This target gives a binder two unlike surfaces to satisfy at once. One is a string of acidic side chains, which invites positive charge but also holds water tightly. The other is a small greasy patch, with polar asparagines beside it, which rewards a snug fit and leaves little room for error. A good binder has to pair charges without losing the close packing next to them.

The target is a DUF551 domain-containing protein from Peptoclostridium, and the binder is a nanobody. Structures and outcomes alike are computed: every effect on binding comes from how a structure prediction model scores the interface, and none was measured. Residues are numbered sequentially along each chain.

Target sequence: MKTWEMIKAFSENPNLVFINKRLEEDEPSLRLKFMEGILVWTKDGKHPYDSEFTISKRVLNDEWIPEEE

Starting nanobody: QVQLVESGGGSVQAGGSLRLSCAASGQTLSTWTVGWFRQAPGKEREGVAALRPLTGKTYYADSVKGRFTVSLDNAKNTVYLQMNSLKPEDTALYYCAANSNLRRPPLRPESYDYWGQGTQVTVSA

The two are predicted to dock like this:
Amino acid sequence: MKTWEMIKAFSENPNLVFINKRLEEDEPSLRLKFMEGILVWTKDGKHPYDSEFTISKRVLNDEWIPEEE
Amino acid sequence: QVQLVESGGGSVQAGGSLRLSCAASGQTLSTWTVGWFRQAPGKEREGVAALRPLTGKTYYADSVKGRFTVSLDNAKNTVYLQMNSLKPEDTALYYCAANSNLRRPPLRPESYDYWGQGTQVTVSA
Repeated sequence: MKTWEMIKAFSENPNLVFINKRLEEDEPSLRLKFMEGILVWTKDGKHPYDSEFTISKRVLNDEWIPEEE
Repeated sequence: QVQLVESGGGSVQAGGSLRLSCAASGQTLSTWTVGWFRQAPGKEREGVAALRPLTGKTYYADSVKGRFTVSLDNAKNTVYLQMNSLKPEDTALYYCAANSNLRRPPLRPESYDYWGQGTQVTVSA
């Protein structure tokens, strides 16, 4: 899904975890999720990797995959 | 935070059809996992069908595959279980359940935090 759709999905369900399609090849463990009310990058699902998610021009056109079991 | 209300249960002869409904309030189900479970007297609650609308994935117990279909009406925030070719062994109390964590197994009762009250389905020979 597109970045806009991913943000909408988070507004409906903050427990979602997303994979960025562009970053997956180089960073296969990288995930986007909420931690303590802030949207953050994480590699282990438990600790912030680079603390906060920011919307860049490149990110606006990214595609995202919801993580499942 | 979310409330689930099942309806559509009843009595039917073997070979018949029923459609169960699960109306949800307090949260939109389009980004959740929604499951149908059933429990017969003296048995444990078992997973029947589940849907993840966000990914379009559906899950079925082997015993109902090809006979039961789960679907969501986003506009009504309502999940349906279409039950065809019903058998006496499908007789049970049917529950709707919902869970916001898509990483939990979809047919396990332990994966679900919110449950409806149940609706009785009785299939006579």

On the target, E12, E67, E68 and E69 supply the negative charge, M1, A9, L16, V17 and P66 the greasy surface, and N13 and N15 the polar spots. The starting binder meets them with three loops. In CDR1, S30, T31 and W32 sit near E12 and N13. In CDR2, R52, T55, K57 and Y59 face E68, while L54 fills the greasy patch. In CDR3, S100 bonds to the asparagines, L102 covers L16, and R103 pairs with E67. This design is the first parent, and a variant replaces it only if it is predicted to bind better.

## Trial 1: T31L and R103K

The binder's T31, in CDR1, lies against the target's A9 and E12, and its backbone hydrogen bonds to N13. R103, in CDR3, forms a salt bridge with E67 and rests on E67 and E68, with the target's K33 nearby. The swaps are T31L and R103K.

The modelled interface deteriorates severely, so the parent stays. The model finds no placement it trusts for either new residue. Lysine keeps the positive charge, so loss of charge cannot be the explanation; greasy leucine beside charged E12 may be part of it, but the pair was tested only together.

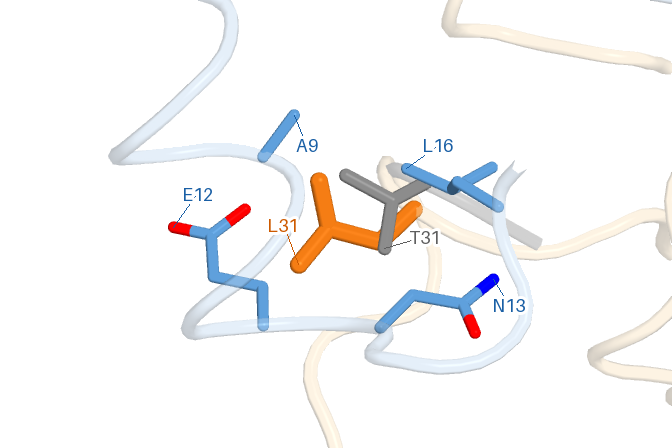
T31L, with the old side chain in gray, the new one in orange and target residues A9, E12, N13 and L16 in blue, laid onto the earlier design's pose. These views use one predicted model apiece and draw its polar contacts as dashes; the text goes by what most predictions agree on, which may be fewer bonds.

## Trial 2: T31Q and L102Y

T31 is changed again, this time to glutamine. Its partner is L102Y in CDR3, where the leucine covers the target's L16 and shares a backbone-to-backbone hydrogen bond with E69.

The double variant is a far poorer predicted binder, and the parent is kept. Neither residue is placed with confidence. Tyrosine is bulkier and more polar than leucine, which may suit the spot over L16 badly, though T31Q could equally be at fault.

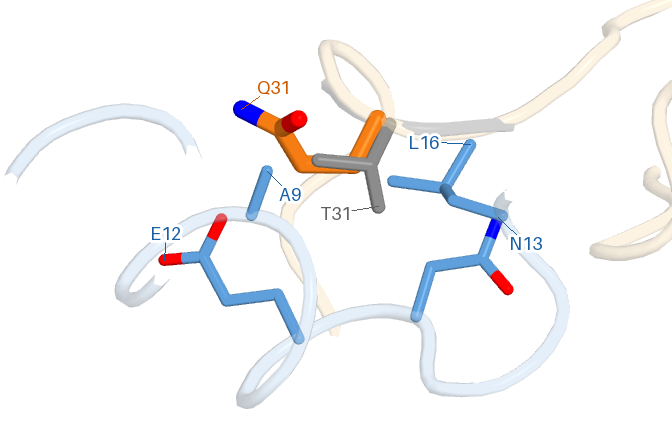
T31Q beside target residues A9, E12, N13 and L16.

## Trial 3: L102F, R104K and P106T

Here L102 becomes phenylalanine, greasy but larger. Two CDR3 neighbors change with it: R104K and P106T, at positions that each make only slight contact with the target's E69.

In silico, the trio underperforms the parent by a wide margin and is dropped. Again the model commits to no pose. Phenylalanine is as water-shy as leucine, so if L102F contributes, size is a likelier problem than polarity.

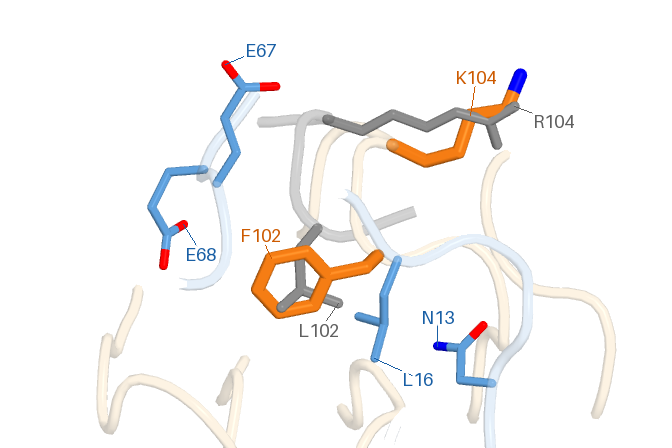
L102F and R104K near target residues N13, L16, E67 and E68.

## Trial 4: S100H, R103N and P105G

Three CDR3 swaps come together. S100 bonds to N13 through its backbone and also hydrogen bonds to N15; it becomes histidine. R103, the partner of E67, becomes asparagine. P105, which has no steady contact with the target, becomes glycine.

The combination is predicted to be very harmful, and the parent is unchanged. No reliable pose emerges. Asparagine has no charge to offer E67, a plausible part of the loss, but three changes at once hide their separate shares.

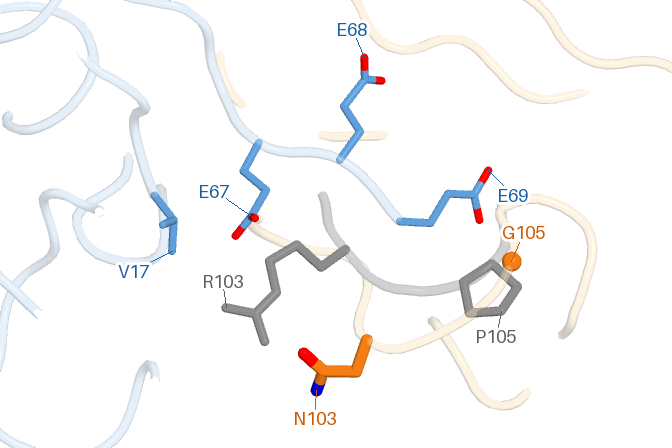
R103N and P105G near target residues V17, E67, E68 and E69, laid onto the earlier design's pose.

## Trial 5: L54Y and L102W

Both of the binder's main greasy contacts change. L54, in CDR2, nestles against the target's M1, L16 and P66, and L102 covers L16 from CDR3. They become tyrosine and tryptophan.

These swaps are expected to reduce affinity greatly, so the parent remains. The model cannot settle either ring. Both replacements are much larger than leucine, and crowding around L16 is a reasonable inference.

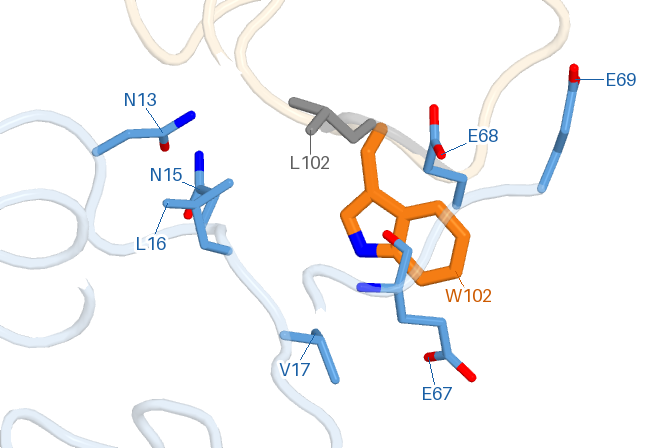
L102W among target residues N13, N15, L16, V17, E67, E68 and E69, laid onto the earlier design's pose.

## Trial 6: S30R

A single swap in CDR1: S30, which hydrogen bonds to the target's E12, becomes arginine. The target's K8 is also close by.

The modelled interface improves clearly, and S30R is carried forward into the new parent. R30 forms a salt bridge with E12, and the neighboring T28 now rests against E12 too. The likely reason is charge: arginine answers the glutamate more strongly than neutral serine, apparently enough to outweigh having K8 near.

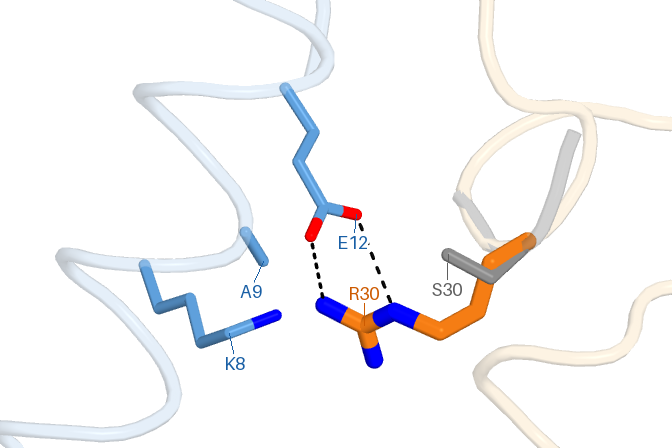
S30R near target residues K8, A9 and E12.

## Trial 7: Y59N, S100L and L102K

With R30 in place, three swaps follow. Y59, in CDR2, hydrogen bonds to the target's E68 and becomes asparagine. S100, bonded to N13 and N15, becomes leucine. L102, over L16, becomes lysine.

The variant is a far poorer predicted binder than the parent, which stays. All three new residues lack a trustworthy placement. The CDR3 swaps put a greasy side chain by the asparagines and a charged one over L16, a likely mismatch of polarity, but Y59N may also contribute.

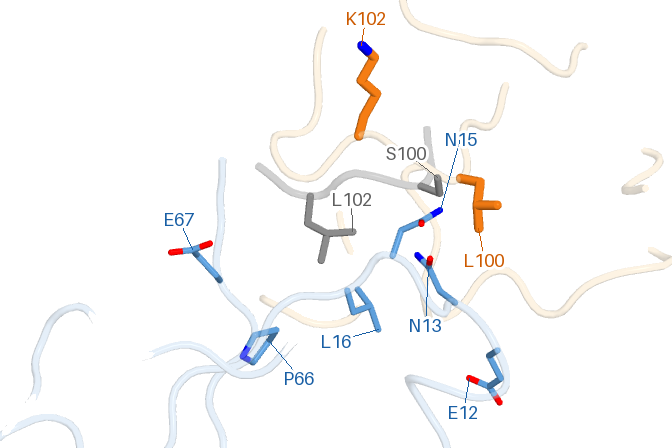
S100L and L102K among target residues E12, N13, N15, L16, P66 and E67.

## Trial 8: R103N

R103N returns, now alone. In the current parent, R103 keeps its salt bridge with the target's E67 and lies against V17, E67 and E68.

On its own the swap is predicted to be harmful, a plain loss rather than a collapse, and the parent holds. N103 touches only E69. Contacts from T28 to E12 and from L54 to A9 fade as well. Neutral asparagine cannot form the salt bridge, which probably accounts for much of the cost.

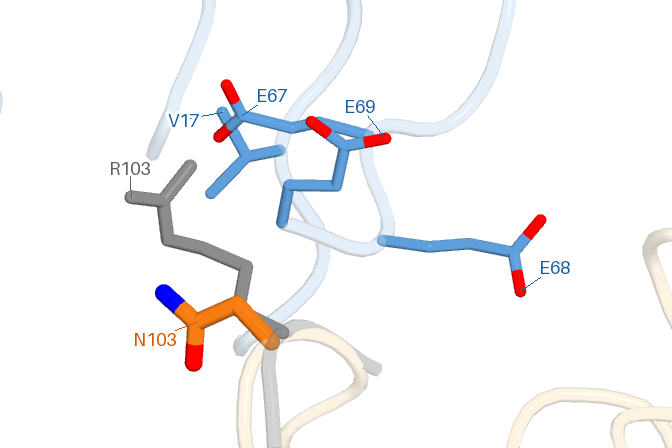
R103N near target residues V17, E67, E68 and E69.

## Trial 9: R30F and T55V

R30, paired with the target's E12, becomes phenylalanine. T55, in CDR2, rests on P66 and E68 and hydrogen bonds to E68; it becomes valine, which has a similar shape.

The pair underperforms the parent in silico and is not kept. F30 finds no steady partner. V55 still lies against P66 and E68 but loses the hydrogen bond, and R52 loses its salt bridge with E69. Both swaps trade polar partners of glutamates for greasy groups, which probably explains the loss, though not how it divides.

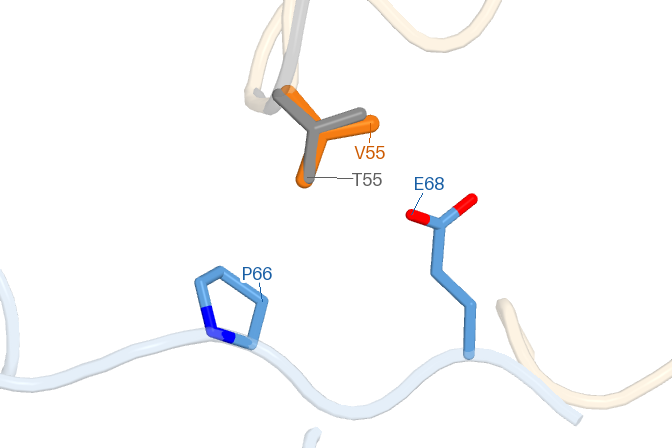
T55V near target residues P66 and E68.

## Trial 10: S100D and R104K

In CDR3, S100 becomes aspartate at the spot where the serine bonds to the target's N13 and N15. R104, which only grazes E69, becomes lysine.

Together the swaps are expected to enhance affinity clearly, and both are carried forward. D100 keeps both hydrogen bonds and also lies against N15, while K104 grazes E69 much as arginine did. The larger, charged aspartate seems to suit the polar asparagines, but R104K has not been separated from it.

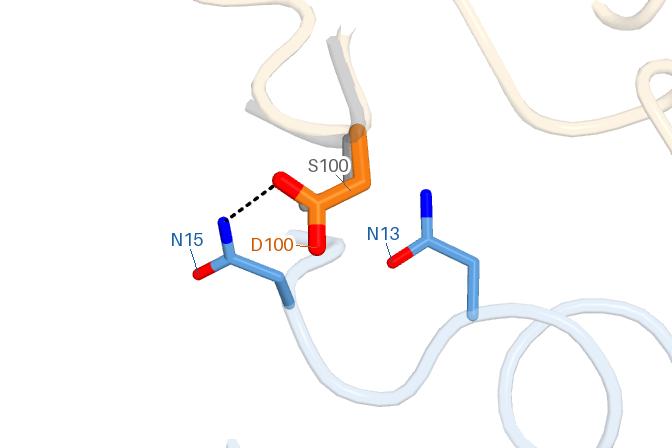
S100D near target residues N13 and N15.

## Trial 11: V34L, Y59T and N99S

V34, in CDR1, and N99, in CDR3, have no steady contact with the target. Y59 does: it hydrogen bonds to E68. They become leucine, serine and threonine respectively at 34, 99 and 59.

The trio outperforms the parent in silico by a clear margin, and all three swaps are carried forward. T59 makes no steady contact, so the bond to E68 is gone, while the side chain of Q27 now hydrogen bonds to the backbone of the target's E12. These contacts don't explain which swap helps, or why.

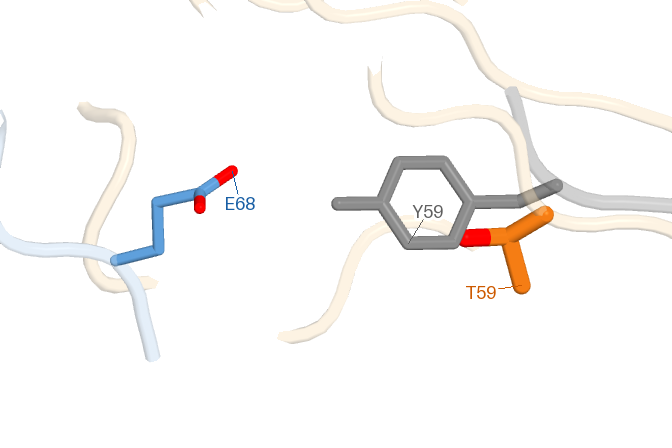
Y59T near target residue E68.

## Trial 12: R52N, D100S and L102P

R52, in CDR2, forms salt bridges with the target's E68 and E69, and becomes asparagine. D100 returns to serine. L102, over L16, becomes proline.

The modelled interface deteriorates drastically, and the parent stays. No dependable pose survives. N52 cannot replace the two salt bridges, a probable contributor, but the trial doesn't isolate it.

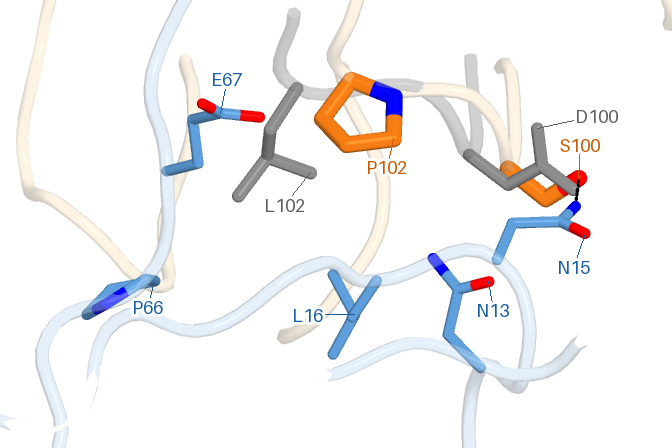
L102P and D100S among target residues N13, N15, L16, P66 and E67.

## Trial 13: D100P and R103K

D100, bonded to N13 and N15, becomes proline. R103, whose side chain now hydrogen bonds to the backbone of the target's N15 and which lies against V17 and E67, becomes lysine.

This is a much poorer predicted binder, so the parent is retained. Many contacts nonetheless persist: P100 keeps its backbone bond to N13 and K103 forms a salt bridge with E67. The hydrogen bonds to N15 from both positions are lost. Proline has no polar side chain to offer N15, but the contacts alone don't explain so large a drop.

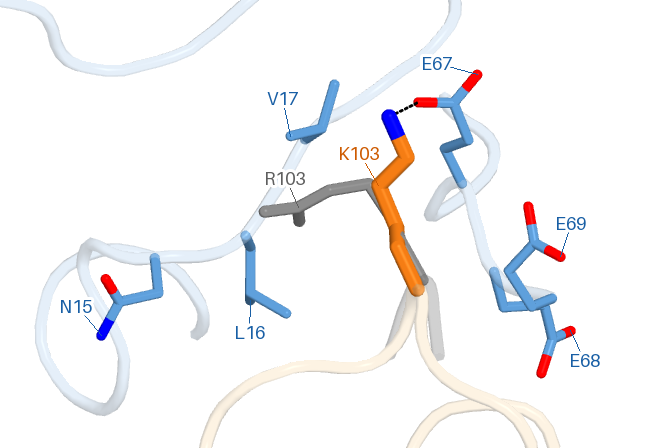
R103K among target residues N15, L16, V17, E67, E68 and E69.

## Trial 14: R30I and D100S

R30, in its salt bridge with the target's E12, becomes isoleucine, and D100 becomes serine again.

The two swaps are predicted to be harmful, plainly though not drastically, and neither is kept. I30 has only a faint contact with E12, and S100 keeps its hydrogen bonds but no longer lies against N15. New contacts to E68 and E69 from R52, L102 and P105 do not make up the difference. Isoleucine's lack of charge beside E12 is a likely part of the cost.

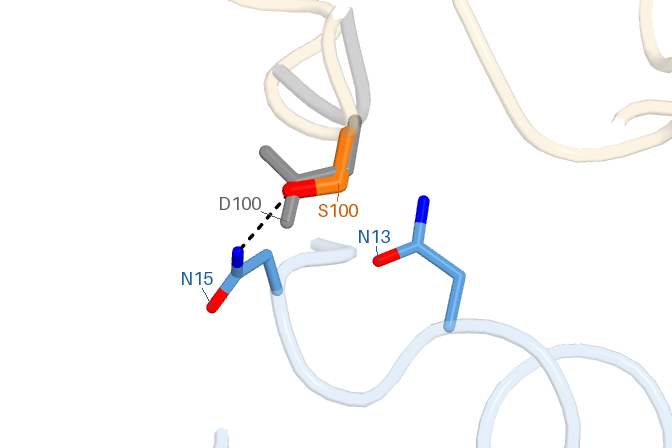
D100S near target residues N13 and N15.

## Trial 15: D100S and N101S

D100S appears once more, now with N101S. N101 is the next residue in CDR3 and only skims the target's N15.

The pair is expected to reduce affinity, and the parent stands. S100 keeps its bonds to N13 and N15 without the closer packing, S101 has no steady contact, and R103 loses its hydrogen bond to the backbone of N15. Both new side chains are smaller, which may leave N15 less well covered.

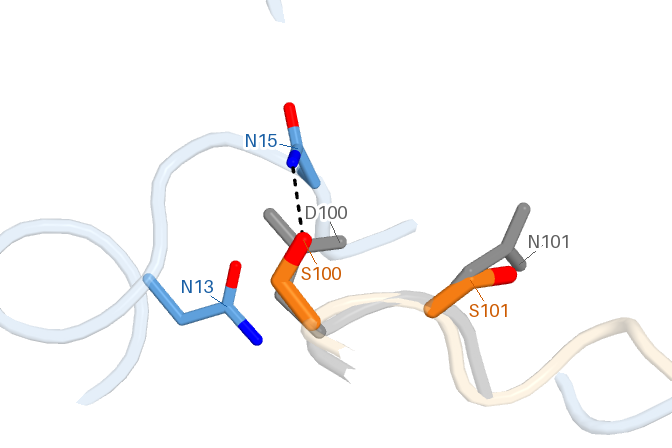
D100S and N101S near target residues N13 and N15.

## Trial 16: P106V

One swap, in CDR3: P106, which lies against the target's E69, becomes valine.

For a single change the predicted harm is large, and the parent is kept. V106 has no steady contact, L102 shifts from L16 to E68, and Q27 loses its bond to E12. Valine is also greasy, so polarity is an unlikely cause; losing proline's rigidity may let the loop move.

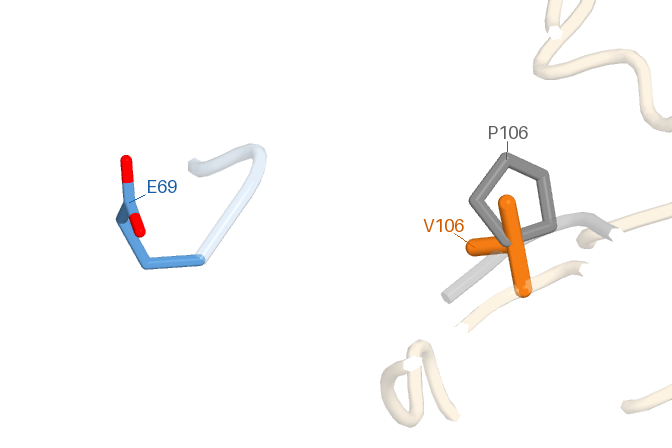
P106V near target residue E69.

## Trial 17: D100S and R108E

D100S is paired this time with R108E, which reverses the charge at a CDR3 position with no steady contact to the target.

The modelled interface is plainly worse, and the parent survives. S100 again gives up its packing on N15, and E108 touches nothing steadily. The smaller, neutral serine is the only visible change in contact, though an indirect effect of R108E can't be excluded.

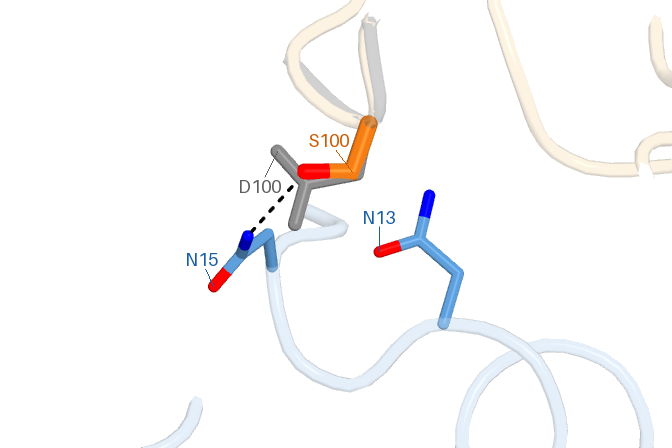
D100S near target residues N13 and N15.

## The final design

The best design overall is the parent set in trial 11. It carries S30R, V34L, Y59T, N99S, S100D and R104K, and is predicted to be a far better binder than the start, with moderate confidence in its modelled interface.

Final nanobody: QVQLVESGGGSVQAGGSLRLSCAASGQTLRTWTLGWFRQAPGKEREGVAALRPLTGKTTYADSVKGRFTVSLDNAKNTVYLQMNSLKPEDTALYYCAASDNLRKPPLRPESYDYWGQGTQVTVSA

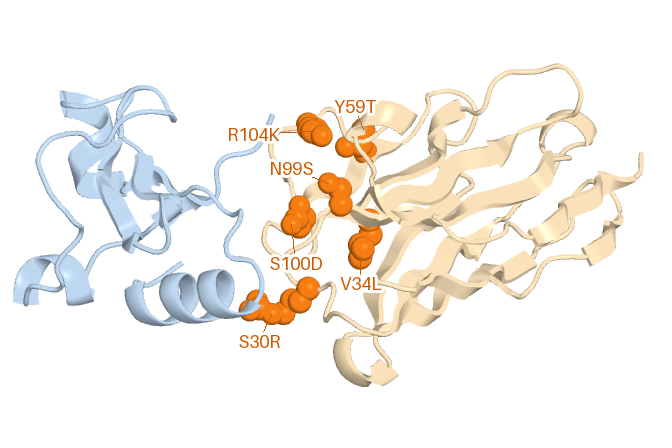
The whole final complex, with the target in pale blue, the binder in pale orange and the side chains that differ from the start as orange spheres.

## What this target wants from a binder

The predictions favor positive charge where the glutamates are. At position 30, arginine opposite E12 helps on its own, while phenylalanine and isoleucine appear only in losing pairs. At 103, arginine is preferred: asparagine alone is harmful, and lysine fails in both of its pairings, so charge may not be enough. R52 pairs with E68 and E69, and its one replacement failed in a trio.

The greasy patch appears to want leucine at 54 and 102. Larger rings, lysine and proline at 102 all fare badly, as does tyrosine at 54, but always with other swaps. Position 31 looks similarly strict, with the same caveat.

Beside N13 and N15, the predictions favor a compact, polar side chain at 100, with aspartate ahead of serine. That ranking rests on combined swaps, though it recurs. T55 probably earns its place by both packing and hydrogen bonding. P106 should stay, since valine alone is very costly.

Things to avoid are neutral replacements for the arginines that pair with glutamates, bulk over L16, and greasy groups beside the asparagines. The gain that came with V34L, Y59T and N99S is a reminder that a lost contact can be tolerated, and that some predicted gains have no visible cause at the interface.